The surface that the binder covers is a helical face of the target with a loop beside it. Arginines and a histidine make much of it positively charged, while leucines, alanines and a tryptophan give it greasy patches. The target is the TilS substrate binding domain protein from Pseudomonadota, and the binder is an antibody Fv made of VH and VL. The structures and binding outcomes described here all come from a structure prediction model; none is a laboratory measurement.

Target sequence: MALGLPPRIDGLQALSRPRQANALRHWLRQVHGTSASKAQLDELLDQLADCTTRGHHLHLKIGRGFVRRQGDTLEWHAA

Starting VH and VL sequences: VH: EVQLVESGGGLVQPGGSLRLSCAASGFTFSFYLMHWVRQAPGKGLEWVASIDPDDGDTYYADSVKGRFTISADTSKNTAYLQMNSLRAEDTAVYYCAREDFLLGGALDYWGQGTLVTVSS VL: DIQMTQSPSSLSASVGDRVTITCRASQSIYFALAWYQQKPGKAPKLLIYSASTLQSGVPSRFSGSRSGTDFTLTISSLQPEDFATYYCQQHFDLTATFGQGTKVEIK

Computed backbone of the complex, before any changes:
Amino acid sequence: MALGLPPRIDGLQALSRPRQANALRHWLRQVHGTSASKAQLDELLDQLADCTTRGHHLHLKIGRGFVRRQGDTLEWHAA
Amino acid sequence: EVQLVESGGGLVQPGGSLRLSCAASGFTFSFYLMHWVRQAPGKGLEWVASIDPDDGDTYYADSVKGRFTISADTSKNTAYLQMNSLRAEDTAVYYCAREDFLLGGALDYWGQGTLVTVSS
Amino acid sequence: DIQMTQSPSSLSASVGDRVTITCRASQSIYFALAWYQQKPGKAPKLLIYSASTLQSGVPSRFSGSRSGTDFTLTISSLQPEDFATYYCQQHFDLTATFGQGTKVEIK
């Protein structure tokens, strides 16, 4: 139910889009020391909205690395 | 060790102005949203405004929009609430509170408040 | 605009009683609801966030639950230190909204 670290997809999806953006920006900055461009963040939010089933994969360039779906959570990995 | 200390409250006449400060310590200031929440005597809590000190984004309750301005100075770890065109209904204890993104928007630490009295 | 309707406005109970406070959202907020405790002359204290997640250091007699847009705070066995006013707050969007509060008085 809580976001947690790494952040849960269903926790993020249960928030308004502006709050999702805020949470993701802070997660990337605080935990991984990276920042997304506005375009990267908008694409991440769009793809997060599409993660409605286990079959949806998410793999996006974000900052100096990549965000991936790992089961029920998002992970970020440096390039 | 997280501490939030409000200051700047006092007595002011209707139509007047006042600036509140919230000095933060014990955490990295730009990582958290800062909020002002007020409580009129004998009444409940009312959210007033918030700021993300990282990018400067601000949000206001309709009741204060156009009259109050929230700001932050990351070099001083301080949030501010500039209150203009004050009215009697603005009389309240003003709290600052911190929001952690891990809590999805809940307010985990609060200051002890500063009293603003708007009276002729 | 999300309105939070809290009930009852006050209640009286004895030590050891099970106390239930409810909060209803005017629209879906999923599980983005927090509960706060405020004692006289003190700042509010976060008890529960995300409807049912207990904040660190909060006694396990406090619990929260959700059914649709209806949210419940339960104190399983009321203690003398639980005399306070309780507030719900939606944290679904950035314009946070509080319920009007429930004053719990100990008989």
């Amino acid at each position: 139910m809580a976001l947690g670290l790494p952040p849960r997809i269903d926790g993020l999806q249960a928030l308004s889009r502006p709050r999702q953006a805020n949470a993701l920006r802070h997660w990337l900055r605080q935990v991984h020391g990276t920042s997304a461009s506005k375009a990267q963040l908008d694409e991440l939010l769009d793809q997060l909205a599409d993660c409605t089933t286990r079959g949806h994969h998410l793999h996006l360039k974000i900052g100096r690395g990549f965000v991936r779906r790992q089961g029920d959570t998002l992970e970020w990995h440096a390039a | 060790e997280v501490q939030l200390v409000e200051s700047g409250g006092g007595l002011v006449q209707p139509g007047g102005s006042l600036r509140l400060s919230c000095a933060a310590s014990g955490f990295t200031f730009s990582f958290y949203l800062m909020h002002w929440v007020r409580q009129a005597p004998g009444k409940g809590l009312e959210w007033v405004a918030s700021i993300d000190p990282d990018d400067g984004d601000t949000y206001y309750a309709d009741s204060v929009k156009g009259r109050f301005t929230i700001s932050a100075d990351t070099s001083k770890n301080t949030a501010y609430l500039q209150m203009n065109s004050l009215r009697a209904e603005d009389t309240a204890v003003y709290y600052c509170a911190r929001e952690d993104f891990l809590l999805g928007g809940a307010l985990d630490y609060w200051g002890q408040g500063t009293l603003v009295t708007v009276s002729s | 605009d999300i309105q939070m309707t809290q009930s009852p406005s006050s209640l009286s109970a004895s030590v050891g009683d099970r106390v239930t406070i409810t909060c209803r959202a005017s629209q879906s907020i999923y599980f983005a609801l927090a509960w706060y405790q405020q004692k006289p002359g003190k700042a509010p204290k976060l008890l529960i966030y995300s409807a049912s997640t207990l904040q660190s250091g909060v006694p396990s007699r406090f619990s929260g639950s959700r059914s649709g847009t209806d949210f419940t705070l339960t104190i399983s066995s009321l203690q003398p230190e639980d005399f306070a006013t309780y507030y719900c707050q939606q944290h679904f969007d950035l314009t946070a909204t509080f319920g009007q509060g429930t004053k719990v008085e100990i008989k």

Numbering runs sequentially along each chain. In the starting model, VH D52, D54, D55 and E99 face target arginines R25, R29 and R19. VH F101 lies against L5, A23, H26, W27 and Q30 of the target, and VL F92 sits against A14, L15 and S16. Each candidate below changes the parent sequence, meaning the best design so far.

Q: The first candidate carries the VL edit F31I. In CDR-L1, F31 rests against target M1 and A14. What does a smaller, non-aromatic side chain do here?

A: The edit is predicted to leave binding about unchanged, so the parent sequence stays. I31 keeps only marginal contact with M1 and A14, while VH L102 gains a backbone-to-backbone hydrogen bond with target L3. The aromatic ring probably matters little at this spot.

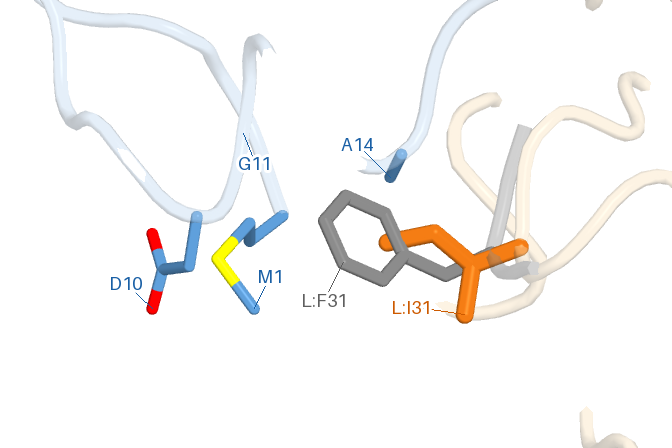
VL F31I near target M1, D10, G11 and A14, with the old side chain in gray, the new one in orange and the target's residues in blue. The close-ups each come from a single predicted structure, whose polar contacts are dashed; a bond that most other predictions lack is treated as absent in the text.

Q: The next candidate has the VH edit Y32N. Y32 lies in CDR-H1 but makes no steady contact with the target. Does a smaller polar residue change anything?

A: Hardly: no real shift in affinity is expected, and the parent sequence is kept. N32 only grazes target H26, and VH L102 loses its contact with G4. The likely reason is that this side chain sits too far from the target to count for much.

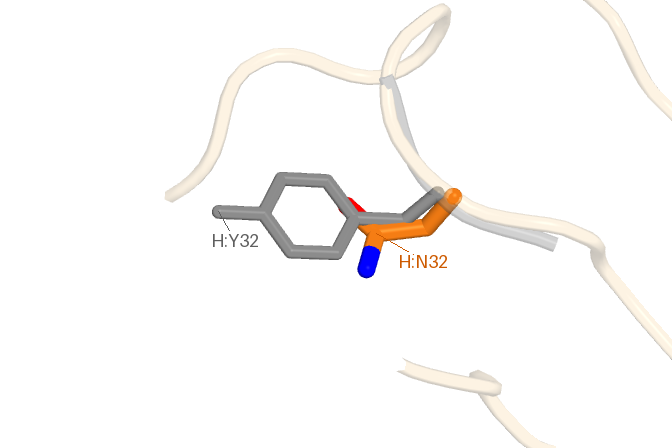
VH Y32N, with no target residue close enough to be drawn.

Q: This candidate joins three edits, VH F31K/E99K and VL S50I. In the parent sequence, VH F31 touches target Q30 and hydrogen-bonds to it through its backbone, VH E99 forms a salt bridge with R19, and VL S50 rests against M1. How do they fare together?

A: The combination is expected to hurt badly, and it is not carried forward. The model settles on no reliable pose, so no new contacts can be read. E99K puts a positive charge where a negative one faced R19, which may contribute, but the three edits cannot be told apart.

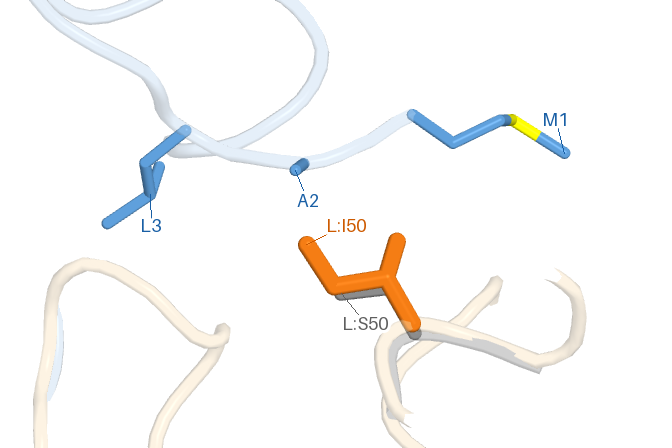
VL S50I laid onto the earlier design's pose, near target M1, A2 and L3.

Q: Here the VH edit is L33N. L33, in CDR-H1, makes greasy contact with target N22 and H26, both polar. What happens when the binder's residue is polar too?

A: The edit is predicted to improve binding, and L33N joins the parent sequence. N33 hydrogen-bonds to both N22 and H26. On VL, D93 gains a hydrogen bond to S16 and L94 gains contact with N22. A polar side chain probably suits these polar neighbors better than leucine does.

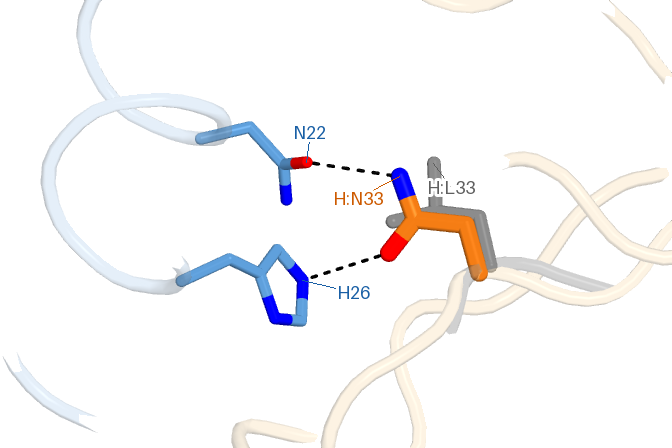
VH L33N beside target N22 and H26.

Q: The VL edit F92R comes next. In CDR-L3, F92 lies against target A14, L15 and S16, and its backbone hydrogen-bonds to S16. Can a long, charged side chain take over?

A: It is expected to reduce affinity, so F92 stays. R92 keeps those contacts and its side chain adds a hydrogen bond to the backbone of A14, while VL F31 reaches G11. However, VL D93 loses its hydrogen bond to S16 and L94 its contact with N22. A charged group is probably a poor match for the greasy part of this surface.

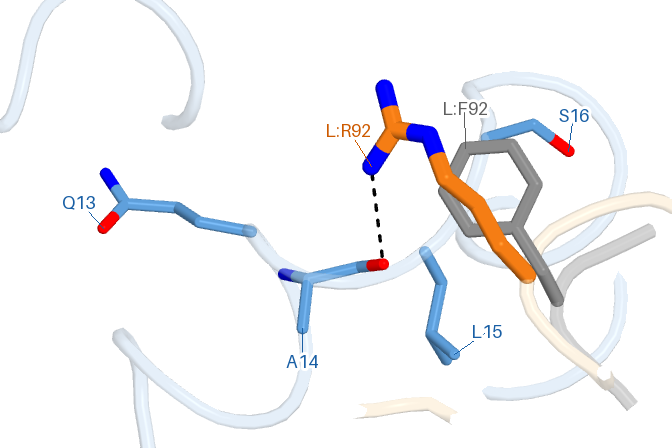
VL F92R near target Q13, A14, L15 and S16.

Q: This candidate combines three VL edits, Y30N/F31I/F92Y. In the parent sequence, Y30 touches target A14, F31 touches M1 and A14, and F92 covers A14, L15 and S16. What does the set do?

A: The set is predicted to boost binding, and all three edits enter the parent sequence. N30 still touches A14, I31 keeps A14 but loses M1, and Y92 holds every contact F92 had. VH F101 loses Q30. These contacts do not explain the gain, and the credit cannot be divided, although F31I alone made no clear difference in an earlier parent sequence.

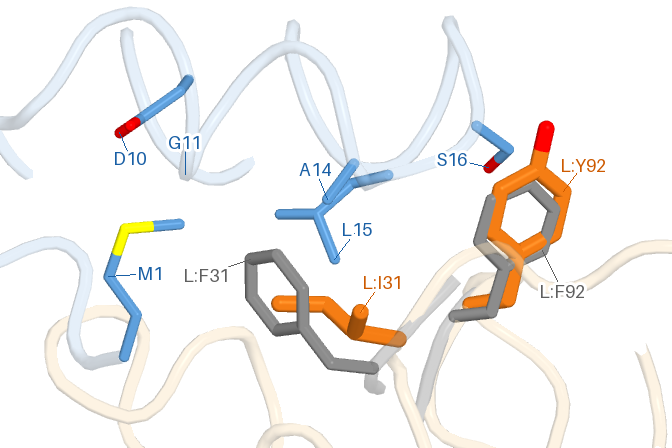
VL F92Y and F31I near target M1, D10, G11, A14, L15 and S16.

Q: Now the VL edit is D93N. The side chain of D93 hydrogen-bonds to target S16, and its backbone hydrogen-bonds to R19. Does the negative charge matter?

A: Apparently not much, since predicted binding is about level with the parent sequence, which stays as it is. N93 keeps the backbone hydrogen bond to R19 but loses the one to S16. That side-chain bond therefore seems to add little.

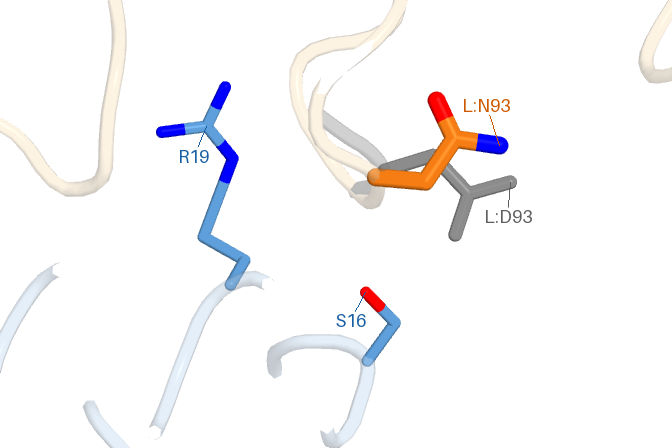
VL D93N near target S16 and R19.

Q: The candidate after that carries the VL edit L94D. L94, at the edge of CDR-L3, lies against target P18, R19 and N22. With an arginine so close, how does an acidic residue do?

A: The edit is predicted to impair binding, and L94 is retained. D94 does form a salt bridge with R19, but its contacts with P18 and N22 go. Nearby, VL S50 loses a hydrogen bond to the backbone of M1, H91 loses its backbone hydrogen bond to R19, and D93 loses the one to S16. The new charge pair probably does not repay the lost greasy contact.

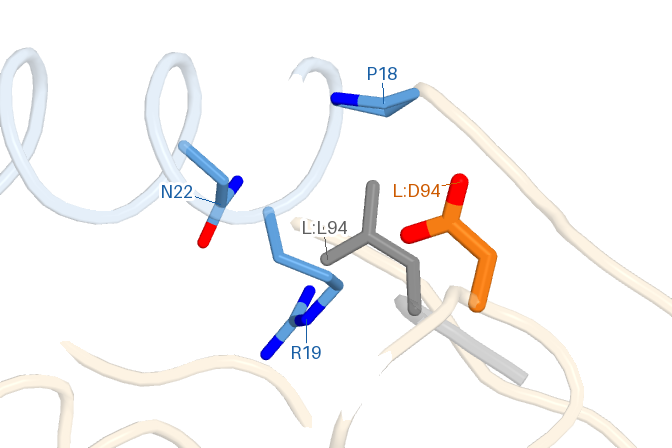
VL L94D near target P18, R19 and N22.

Q: Attention moves to CDR-H3 with the VH edit F101M. F101 sits among target L5, A23, H26 and W27. Can a flexible, greasy methionine replace the ring?

A: The swap is expected to hurt, so the parent sequence keeps F101. M101 touches the same four residues, so the contact list does not explain the drop. Loss of the aromatic ring is one possible cause.

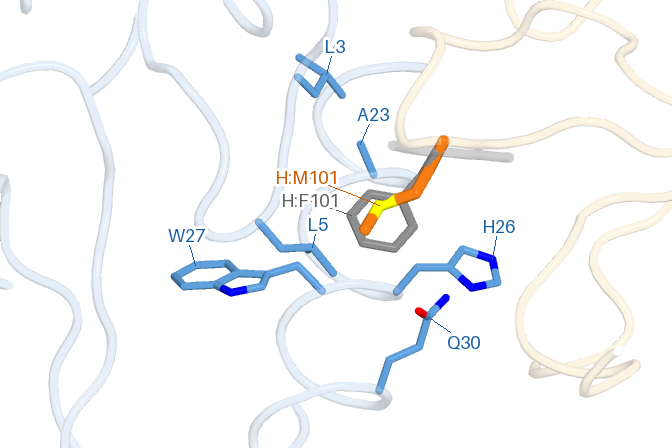
VH F101M near target L3, L5, A23, H26, W27 and Q30.

Q: The VH edit G105R follows. G105, also in CDR-H3, has no side chain and comes only marginally near target R19. Is there room for something large?

A: Binding is predicted to diminish severely, and G105 remains. No dependable pose emerges, so the contacts of R105 cannot be described. A likely reason is that so large a side chain does not fit here.

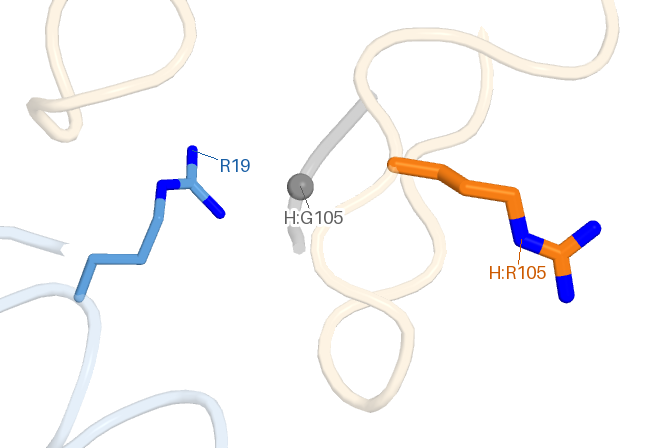
VH G105R laid onto the earlier design's pose, near target R19.

Q: Position 101 of VH returns with the edit F101V. The parent residue still touches target L5, A23, H26 and W27. What does a much shorter side chain do?

A: It is expected to reduce affinity, and the parent sequence is unchanged. V101 reaches only A23 and H26, and VH L102 loses G4. Valine is probably too small to fill the space phenylalanine occupies, and it lacks the ring as well.

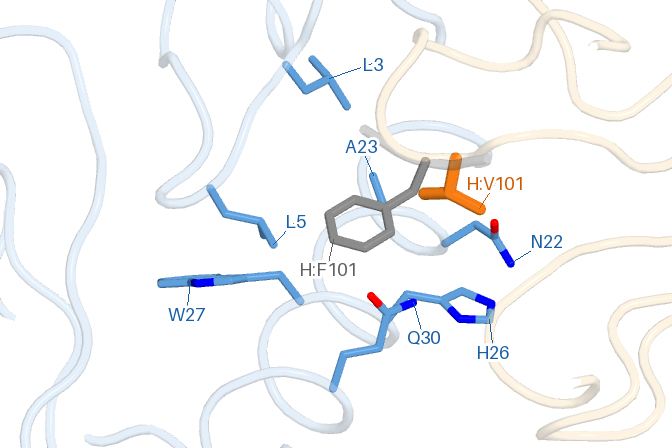
VH F101V near target L3, L5, N22, A23, H26, W27 and Q30.

Q: Another candidate tests VH position 105, this time with the edit G105W. The glycine still makes only slight contact with target R19. Does a large side chain without a charge behave differently from arginine?

A: No, this edit too is predicted to impair binding severely, and the glycine stays. Again the model gives no trustworthy pose. Tryptophan and arginine share bulk but not charge, so size is the likelier problem.

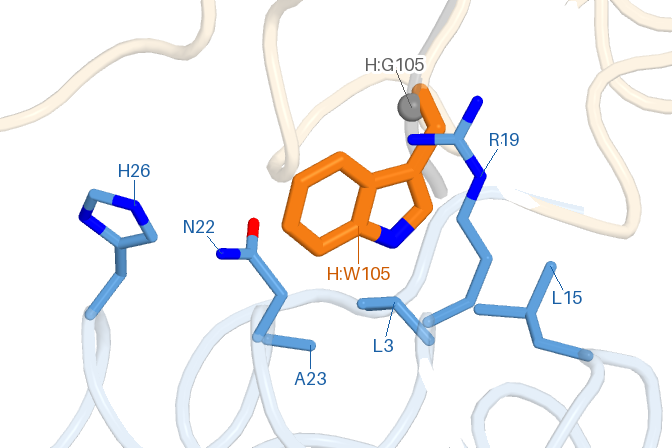
VH G105W near target L3, L15, R19, N22, A23 and H26.

Q: The VH edit D55V removes an acidic residue from CDR-H2. D55 forms a salt bridge with target R25. What is that charge worth?

A: Little, it seems: predicted affinity holds about steady, and the parent sequence keeps D55. V55 has only slight contact with R25. VH D52 also pairs with R25 in the parent sequence, which may soften the loss.

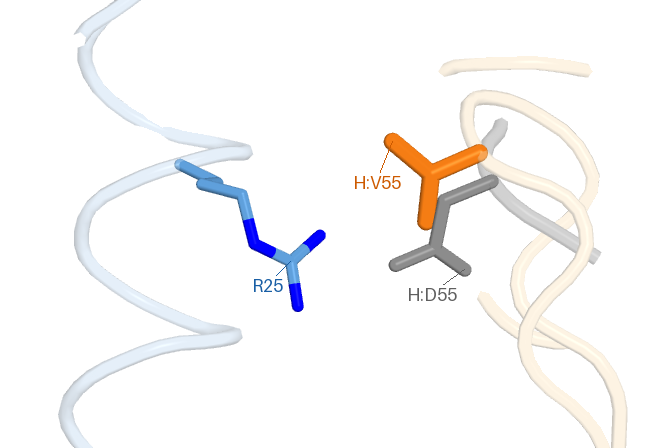
VH D55V near target R25.

Q: VH D52 is itself the next position, with the edit D52N. D52 hydrogen-bonds to target N22 and H26 and forms a salt bridge with R25. Can a side chain of similar size, but without the charge, do the same work?

A: The edit is predicted to diminish binding, so D52 is kept. N52 makes only slight contact with N22 and H26, and the salt bridge with R25 is gone. A negative charge probably suits this basic corner better than a neutral amide.

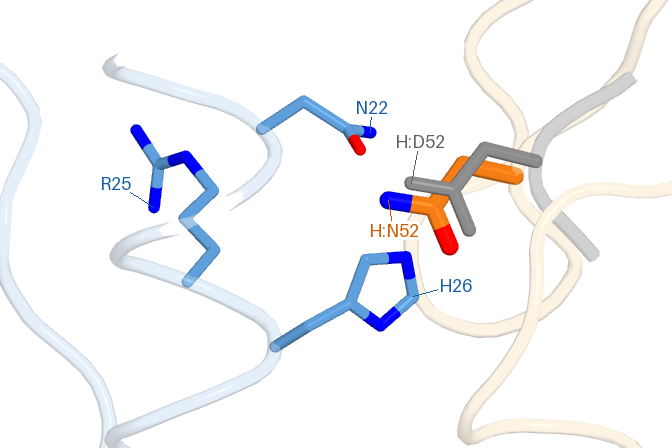
VH D52N near target N22, R25 and H26.

Q: This candidate has the VH edit G104L, next to the glycine at 105. G104 lies close to target L3, L15 and R19 but makes little contact. What does a greasy side chain do?

A: It is expected to enhance affinity, and G104L enters the parent sequence. L104 now rests against L3, G11 and L15, although VH L102 loses its contact with G4. The likely reason is that leucine covers greasy target surface that glycine leaves open.

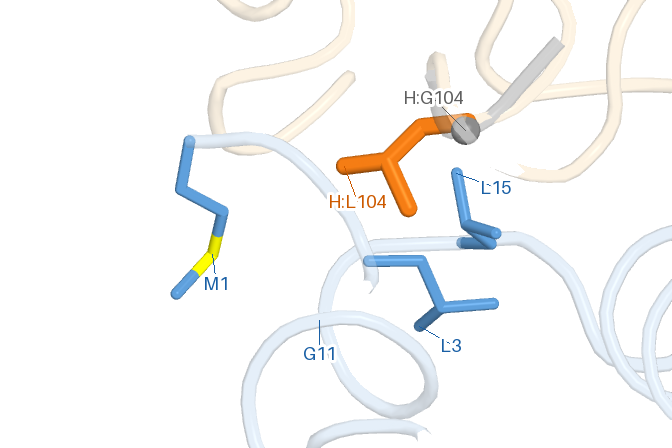
VH G104L near target M1, L3, G11 and L15.

That candidate is the overall best. It carries VH L33N/G104L and VL Y30N/F31I/F92Y, and its predicted binding is far better than that of the starting design.

Final VH and VL sequences: VH: EVQLVESGGGLVQPGGSLRLSCAASGFTFSFYNMHWVRQAPGKGLEWVASIDPDDGDTYYADSVKGRFTISADTSKNTAYLQMNSLRAEDTAVYYCAREDFLLLGALDYWGQGTLVTVSS VL: DIQMTQSPSSLSASVGDRVTITCRASQSINIALAWYQQKPGKAPKLLIYSASTLQSGVPSRFSGSRSGTDFTLTISSLQPEDFATYYCQQHYDLTATFGQGTKVEIK

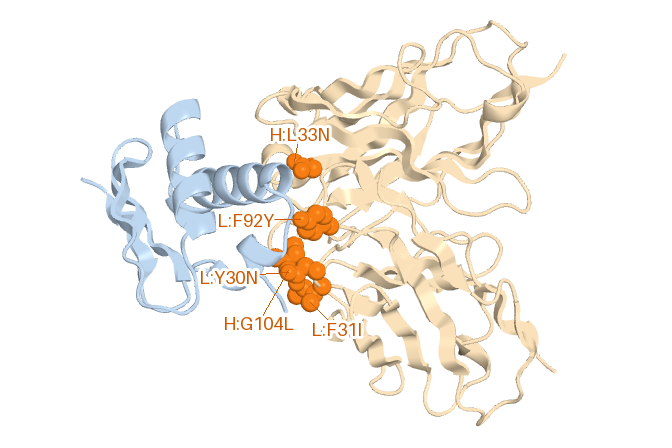
The whole final complex, with the target in pale blue, the binder in pale orange and the side chains that differ from the start as orange spheres.

What does this target want from a binder? On VH, the predictions favor a polar residue at 33, where asparagine meets target N22 and H26, and an acidic one at 52, near N22, R25 and H26. They favor phenylalanine at 101, against A23, H26 and W27, since both methionine and valine do worse. Leucine at 104 gains from the greasy surface around L3 and L15, but 105 should stay small, as arginine and tryptophan both fail there.

On VL, the predictions favor leucine at 94 over aspartate, despite the arginine nearby. At 92 an aromatic residue does better than arginine, though any advantage of tyrosine over phenylalanine is untested on its own. Single edits at VH 32 and 55 and at VL 31 and 93 change little, so these positions look tolerant.

Some questions stay open. VL Y30N was tried only within a set, as were the unfavorable VH F31K and E99K and VL S50I, so none can be judged alone. The broader caution is that a basic surface does not reward acid everywhere: a new salt bridge can cost more contact than it brings.